A phenylalanine stands out from a helix near the N terminus of Kelch-like protein 10 from Araneus ventricosus, the target of this study. A 63-residue minibinder with three helices is modelled around it and neighboring nonpolar side chains. All structures and binding effects described here are computed, not measured.

Target sequence, possibly a single domain: MFDTSIDMSLVFDMLVEICLPMTPIFQTRCQYAVVSLNGFIYVLGGVFDDFNEIGDIERFDPSTEEWELVSSMVPMSLSEAVAMNGYIYAIGHVKGESNPIMMVQVYDSASDMWSSVSAPKLFRPEITAVAFRGHLYLIGGDVFDSAPRSAEEYDPEKDVWIPMPDLPVAHLLPRAIVLKDVLIVYEENLVHRSCGGNIPPVYWDSENRTWHIIHESSPLRMIHMYRICTITEPNIIKGIVKQNRLESKRWVKSPFA

Starting binder: GKQELIDEAISLLDQILAIDPDFAAQIAVIKQNLPYQTESQLRFIIETLKFAKKYLEEEKAAQ

Predicted structure:
Amino acid sequence: MFDTSIDMSLVFDMLVEICLPMTPIFQTRCQYAVVSLNGFIYVLGGVFDDFNEIGDIERFDPSTEEWELVSSMVPMSLSEAVAMNGYIYAIGHVKGESNPIMMVQVYDSASDMWSSVSAPKLFRPEITAVAFRGHLYLIGGDVFDSAPRSAEEYDPEKDVWIPMPDLPVAHLLPRAIVLKDVLIVYEENLVHRSCGGNIPPVYWDSENRTWHIIHESSPLRMIHMYRICTITEPNIIKGIVKQNRLESKRWVKSPFA
Amino acid sequence: GKQELIDEAISLLDQILAIDPDFAAQIAVIKQNLPYQTESQLRFIIETLKFAKKYLEEEKAAQ
């Protein structure tokens, strides 16, 4: 898994997003997700004037160097999108009859088809997600919990969500990465306080199914983790994307302006 | 100037592609859009590419 370069896909997908502040084809939505799969780049989700239930998917084909529309998913409010095992997993929610419900849609690029799989057991619309050893991990995201510690694991072969223990410390804005075949969860601002300021990072021990705090003395708190976290921080990325929108002559005028 | 920054970013992207071809699509998109970035954005991209190159080189050496 470490050999797949999956750790660095976050960095390169972020650089693509910086370079393209709006979706390439529609050019009217921002804050979209970028996912790489089988040599293609996919952009999904995003917002347009408070509309966030978007099903349109745009794909970059490196052999033609063109963007194209592919099959749409069922429109939903996208939380995260993750490439895993040759598929794209889009996690989000839709308006239910009484309450919003989580939805997970899976894209098969070979057939150009979307399908639905089992939804997570907990409604957590602002999760962070990561693929680790062929399973999907959802961290945090409970918007009504002042001390969120929740996590869930998905086994795609069995189509089941497996209970996980709570994180040992609450993370208000958790991020998840895989470094050296280790799943690490950290607080978004932790990089500036990596010396054990407020919220320490934790790692997942999949064999024992336990979370462990990464102490400041640990080699795992190294330069690579600090630099990756700093570079991929969402607030930095959003600031750069916003600046590009304001300064780019490639900006498409909104029909509502 | 800006063209020197663009050239530096292209050089880094080419070196990264040689280390790991799996990023070819991202590299293509980034290259196509370098001219539209400000000098400040190019410097951020360059620093990020330097980090990525070093990480990928170290990962490969550990194998």

Each step makes substitutions in the template, the best design so far, and is compared with it.

## Step 1: Positions 36 and 51

Y36N/F51I gives a predicted gain and becomes the template. Binder position 36 has no steady target contact with either side chain. In helix 3, Phe51 lies against the target's Arg227, Ile228 and Ile231, whereas the smaller Ile51 keeps only Ile231. Binder Glu58 gains a salt bridge to Arg227, perhaps because the ring's removal makes room, but neither substitution can be credited alone.

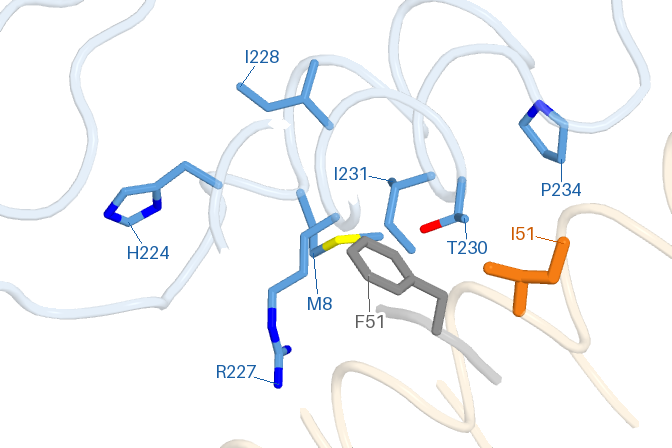
F51I near the target's Arg227, Ile228 and Ile231, with the old side chain gray, the new one orange and target residues blue. Only one of the repeated predictions is pictured each time, with dashes for its possible hydrogen bonds; some don't hold up in repeat predictions, and the text doesn't count them.

## Step 2: Positions 30 and 44

I30L/F44N produces a large predicted loss. In helix 2, Leu30 retains the isoleucine's contacts with target Leu15, Val16 and Cys19. In helix 3, the small, polar Asn44 gives up the phenylalanine's packing against target Ile18 and Ile236. Uncovering that nonpolar patch is a plausible cost, although Leu30 may contribute.

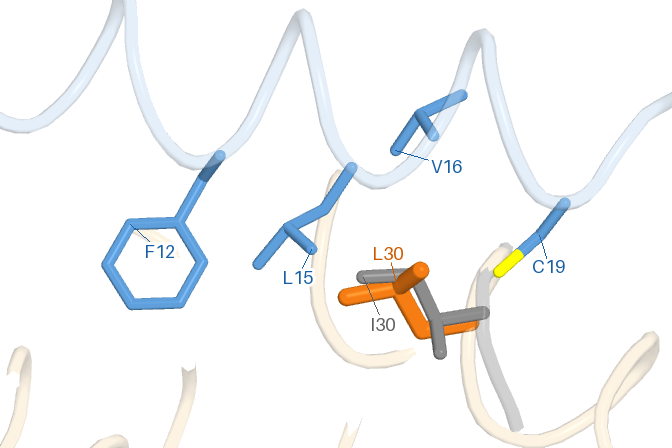
I30L beside target Phe12, Leu15, Val16 and Cys19.

## Step 3: Positions 28 and 29

A28V/V29I ranks lower. The template's Val29, in helix 2, sits among the target's Val16, Leu20, Ile41, Phe60 and Trp67. Ile29 loses Leu20 despite being larger, while Val28 adds target Glu65 to the alanine's contact with Phe60. The extra bulk may keep the helix from seating as closely.

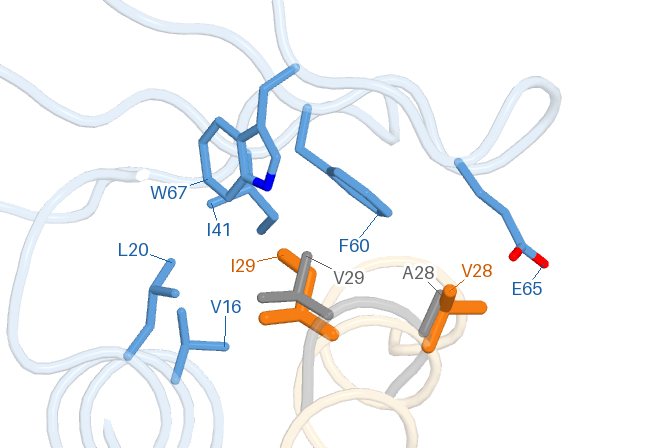
A28V/V29I with target Val16, Leu20, Ile41, Phe60, Glu65 and Trp67.

## Step 4: Positions 38 and 55

With T38S/Y55Q, predicted binding is reduced. Ser38, in a binder loop, only grazes target Glu247. In helix 3, Tyr55 rests on the target's Ile6, Met8 and Arg227. Gln55 trades Arg227 for Ser5 and hydrogen-bonds to the Ile6 backbone, which may be poor compensation for a broad aromatic face.

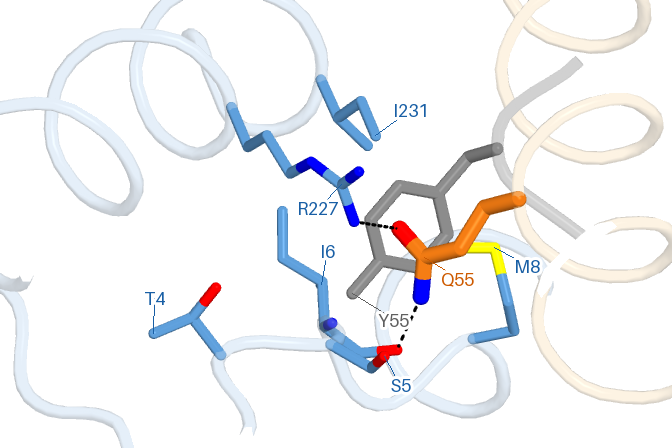
Y55Q near target Ser5, Ile6, Met8 and Arg227.

## Step 5: Positions 44 and 48

F44Y/T48S is computed to be unfavorable. Tyr44 preserves the ring's contacts with target Ile18 and Ile236 and adds Ile240. One turn along helix 3, Ser48 lacks the threonine's methyl group and only brushes target Leu15, which binder Leu49 also releases. Looser packing there, or a hydroxyl among the isoleucines, could explain the loss.

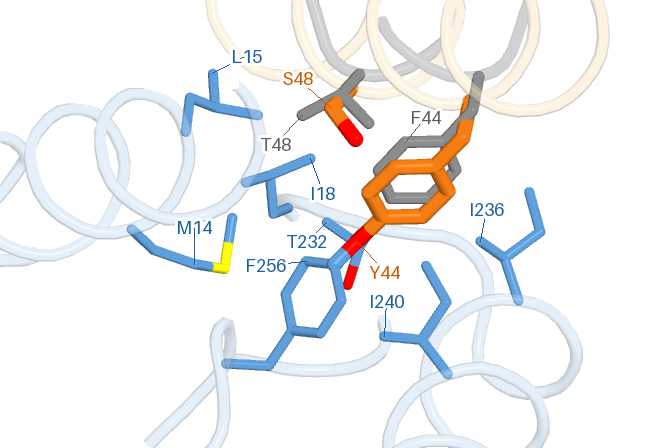
F44Y/T48S with target Leu15, Ile18, Ile236 and Ile240.

## Step 6: Position 55

Y55Q alone is predicted to destabilize the complex. This time the glutamine reaches only target Ser5, leaving Ile6, Met8 and Arg227, and binder Glu58 loses its salt bridge. Removing the tyrosine is thus enough for a loss without T38S, probably because its ring covers this surface better.

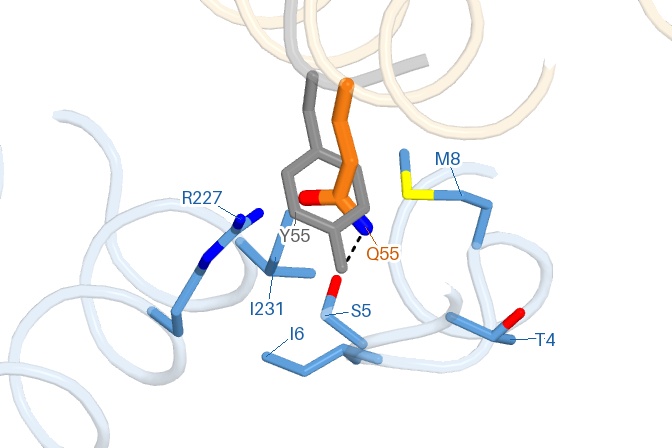
Y55Q on its own, with target Ser5, Ile6, Met8 and Arg227.

## Step 7: Positions 30 and 55

I30L/Y55R ranks far lower. Leu30 again keeps the isoleucine's partners, but Arg55 exchanges target Ile6 and Arg227 for Ile231, retaining Met8. The binder shifts, and the Glu58 salt bridge disappears. A positive charge near Arg227 may be unwelcome, though both large losses so far include I30L.

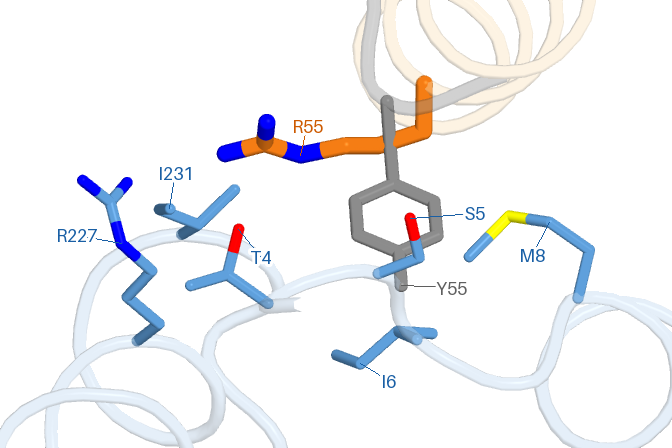
Y55R among target Ile6, Met8, Arg227 and Ile231.

## Step 8: Positions 26 and 41

Q26H/Q41I improves predicted binding, and both substitutions are carried forward. In helix 2, His26 reproduces the glutamine's hydrogen bonds to target Asp13 and Ser36 and its packing on target Phe12, Val16 and Ile41. In helix 3, the binder's Gln41 had no steady partner, while isoleucine lightly touches target Ile18, Ile240, Asn244 and Glu247. A more rigid ring or added nonpolar surface could each help.

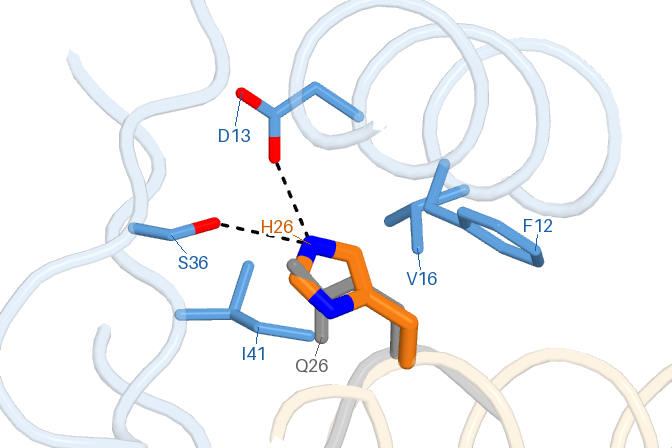
Q26H with target Phe12, Asp13, Val16, Ser36 and Ile41.

## Step 9: Position 23

F23V is predicted to stabilize the complex and joins the template. Phe23, in the binder's first loop, spans target Met8, Ser9 and Phe12, while valine touches only Phe12. Binder Ile30 now reaches Phe12 as Ala52 moves off it. The smaller side chain may let the binder settle more comfortably around the target's ring.

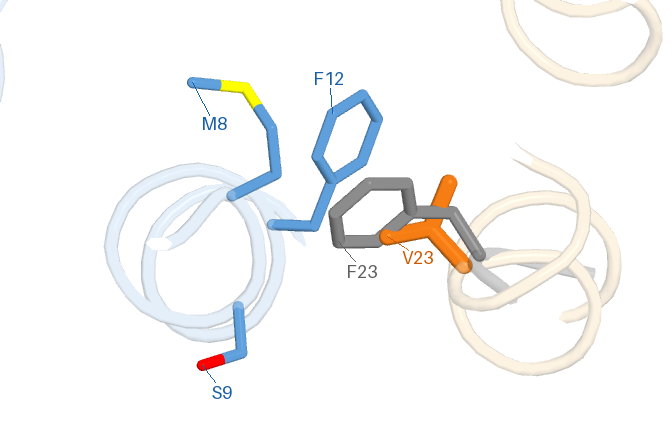
F23V beside target Met8, Ser9 and Phe12.

## Step 10: Position 47

E47D leaves predicted binding essentially unchanged, and the template keeps glutamate. Glu47, in helix 3, forms a salt bridge with target Arg227 that the shorter aspartate does not maintain. This ion pair seems to add little, as is common where water competes for the charges.

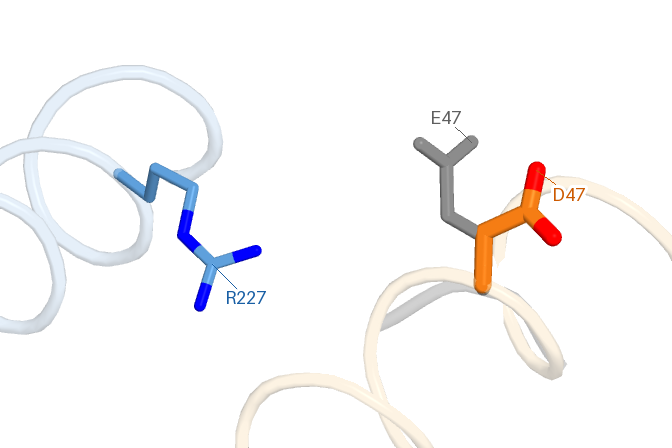
E47D opposite target Arg227.

## Step 11: Position 37

Q37H brings a large predicted loss. Like glutamine, the histidine in this binder loop packs against target Cys19 and hydrogen-bonds to its backbone and to Asn244. Binder Asn33 moves from target Leu20 to Cys19, but the contacts do not account for so large an effect.

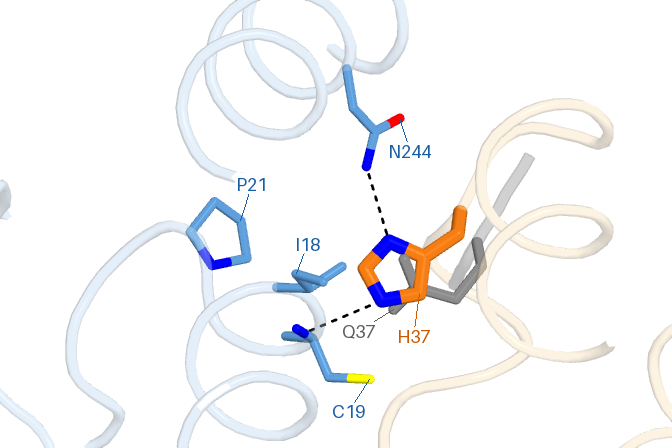
Q37H near target Cys19 and Asn244.

## Step 12: Positions 29 and 44

V29I/F44L ranks lower. Ile29 adds target Leu20 and Ile41 to the valine's current partners, Val16, Phe60 and Trp67. Leu44 keeps target Ile240 but loses Ile18, and the binder's Thr48 leaves target Ile231. Either crowding at 29 or thinner coverage at 44 could outweigh the new contacts.

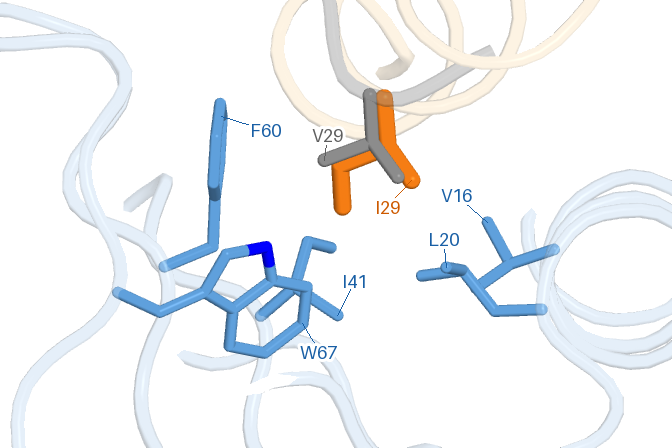
V29I among target Val16, Leu20, Ile41, Phe60 and Trp67.

## Step 13: Positions 29 and 38

V29L/T38V is computed to be strongly unfavorable. Binder position 38 still only skims target Glu247. Leu29 adds target Ile41, but its helix 2 neighbors suffer: Ala25 leaves target Phe60, His26 loses its hydrogen bond to Ser36, and Ala28 leaves Glu65. This suggests that leucine props the helix away, though Val38 may share the cost.

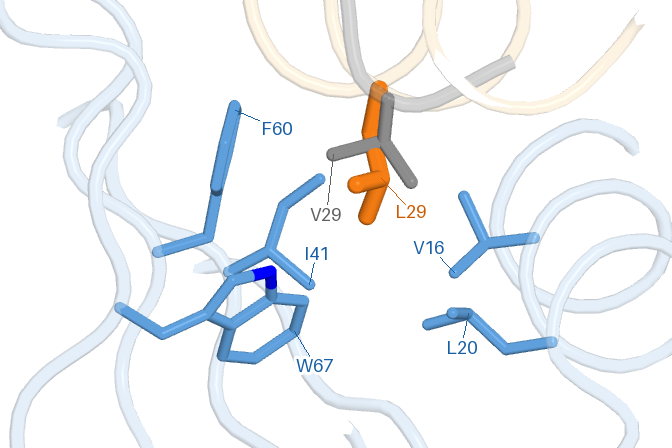
V29L among target Val16, Ile41, Phe60 and Trp67.

## Step 14: Position 13

For L13N, the result is a predicted loss. Both side chains, in helix 1, make only glancing contact with target Phe12. Elsewhere, binder Lys54 approaches the like-charged target Arg227, and Glu47 loses its salt bridge. The effect may be indirect, since asparagine supports helices and nonpolar cores less well than leucine.

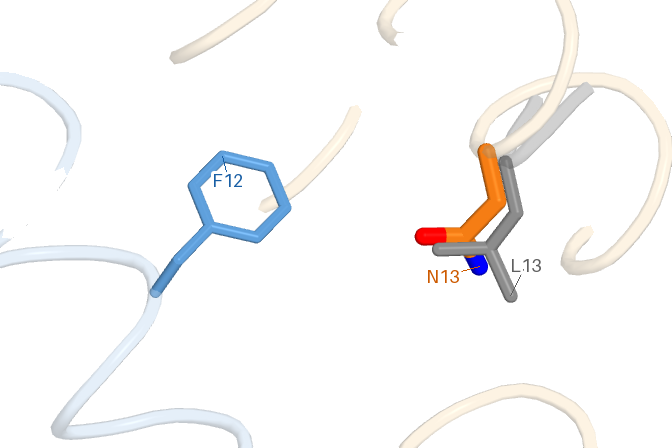
L13N near target Phe12.

## Step 15: Positions 13 and 30

L13Y/I30E sharply reduces predicted binding. The variant cannot be placed reliably on the target, so its contacts are unknown. In the template, Ile30 lies against target Phe12, Leu15 and Cys19, where burying a carboxylate would probably be costly. The bulky Tyr13 might also disturb the binder's fold.

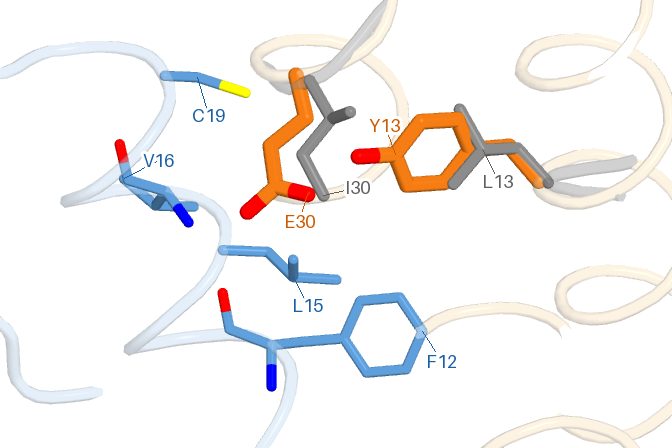
L13Y/I30E laid onto the template's pose, with target Phe12, Leu15, Val16 and Cys19.

## Step 16: Positions 29 and 41

V29G/I41V ranks far lower. Here too, no trustworthy binding arrangement emerges. Glycine removes the side chain that meets target Val16, Phe60 and Trp67 and may loosen helix 2, while valine shortens the one resting on target Asn244. Their effects cannot be separated.

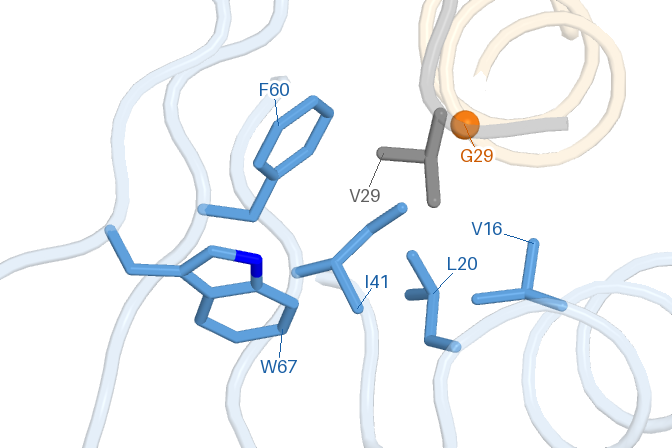
V29G with target Val16, Phe60 and Trp67.

## Step 17: Positions 52 and 59

A52L/E59F is predicted to destabilize the complex. In helix 3, Leu52 presses on target Met8, Val11 and Phe12, which alanine only grazed. Phe59 contacts target Thr4 and Ser5 but cannot make the glutamate's hydrogen bond to Ser5. Overfilling at 52 or a poor match to this polar loop may be responsible.

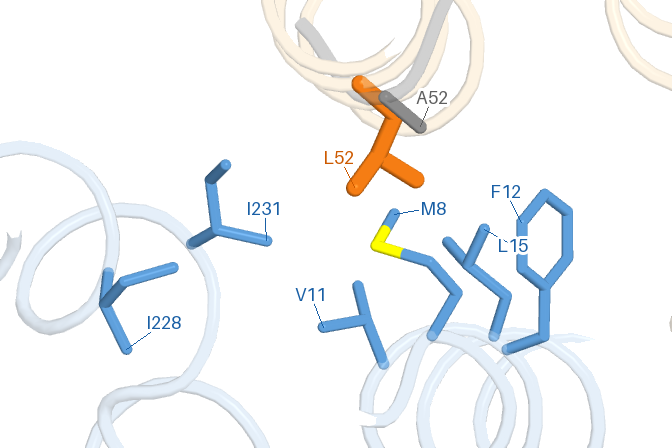
A52L beside target Met8, Val11 and Phe12.

## Step 18: Position 41

Restoring the starting residue with I41Q causes a large predicted loss. The binder's isoleucine rests against target Asn244, whereas glutamine finds no steady partner, and binder Gln37 loses its hydrogen bond to Asn244. Ile41 may steady this corner of the interface, and it probably contributed to the gain in step 8.

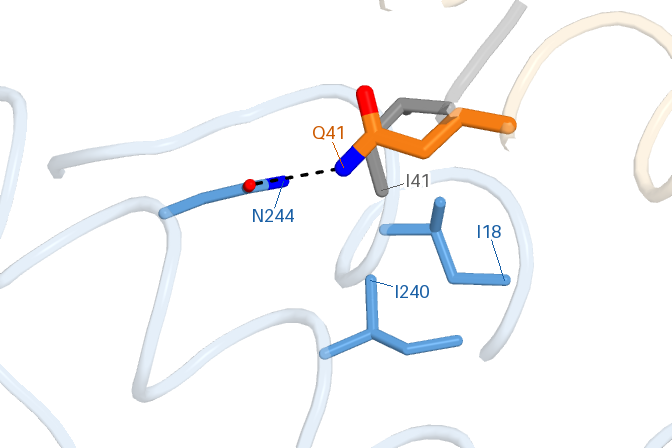
I41Q near target Ile18, Ile240 and Asn244.

## What the target wants

The best design comes from step 9 and carries F23V/Q26H/Y36N/Q41I/F51I. It ranks far higher than the start, and its interface is predicted with confidence.

Final binder: GKQELIDEAISLLDQILAIDPDVAAHIAVIKQNLPNQTESILRFIIETLKIAKKYLEEEKAAQ

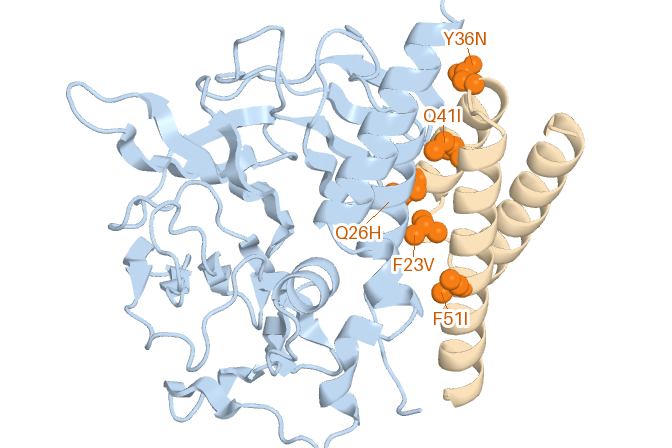
The final complex, with the target pale blue, the binder pale orange and side chains that differ from the start as orange spheres.

The predictions favor closely fitted nonpolar side chains along the target helix bearing Phe12, Leu15, Val16 and Cys19. On the binder, valine is preferred to phenylalanine at 23, and Ile30 lies on this helix. Val29 meets target Val16, Phe60 and Trp67, and every variant with a larger or smaller residue there ranks lower. In helix 3, the favored set is Ile41, Phe44, Thr48, Ile51, a small residue at 52 and the aromatic Tyr55. The evidence is most direct for 23, 41 and 55, since the others changed only in pairs.

The favored design also keeps polar partners at the margins: His26 for target Asp13 and Ser36, and Gln37 for the Cys19 backbone and Asn244. The salt bridge from binder Glu47 appears dispensable, whereas Leu13 matters despite scant target contact. The predictions argue against histidine at 37, against polar or charged replacements on the nonpolar patches, and against adding bulk merely to touch more of the target.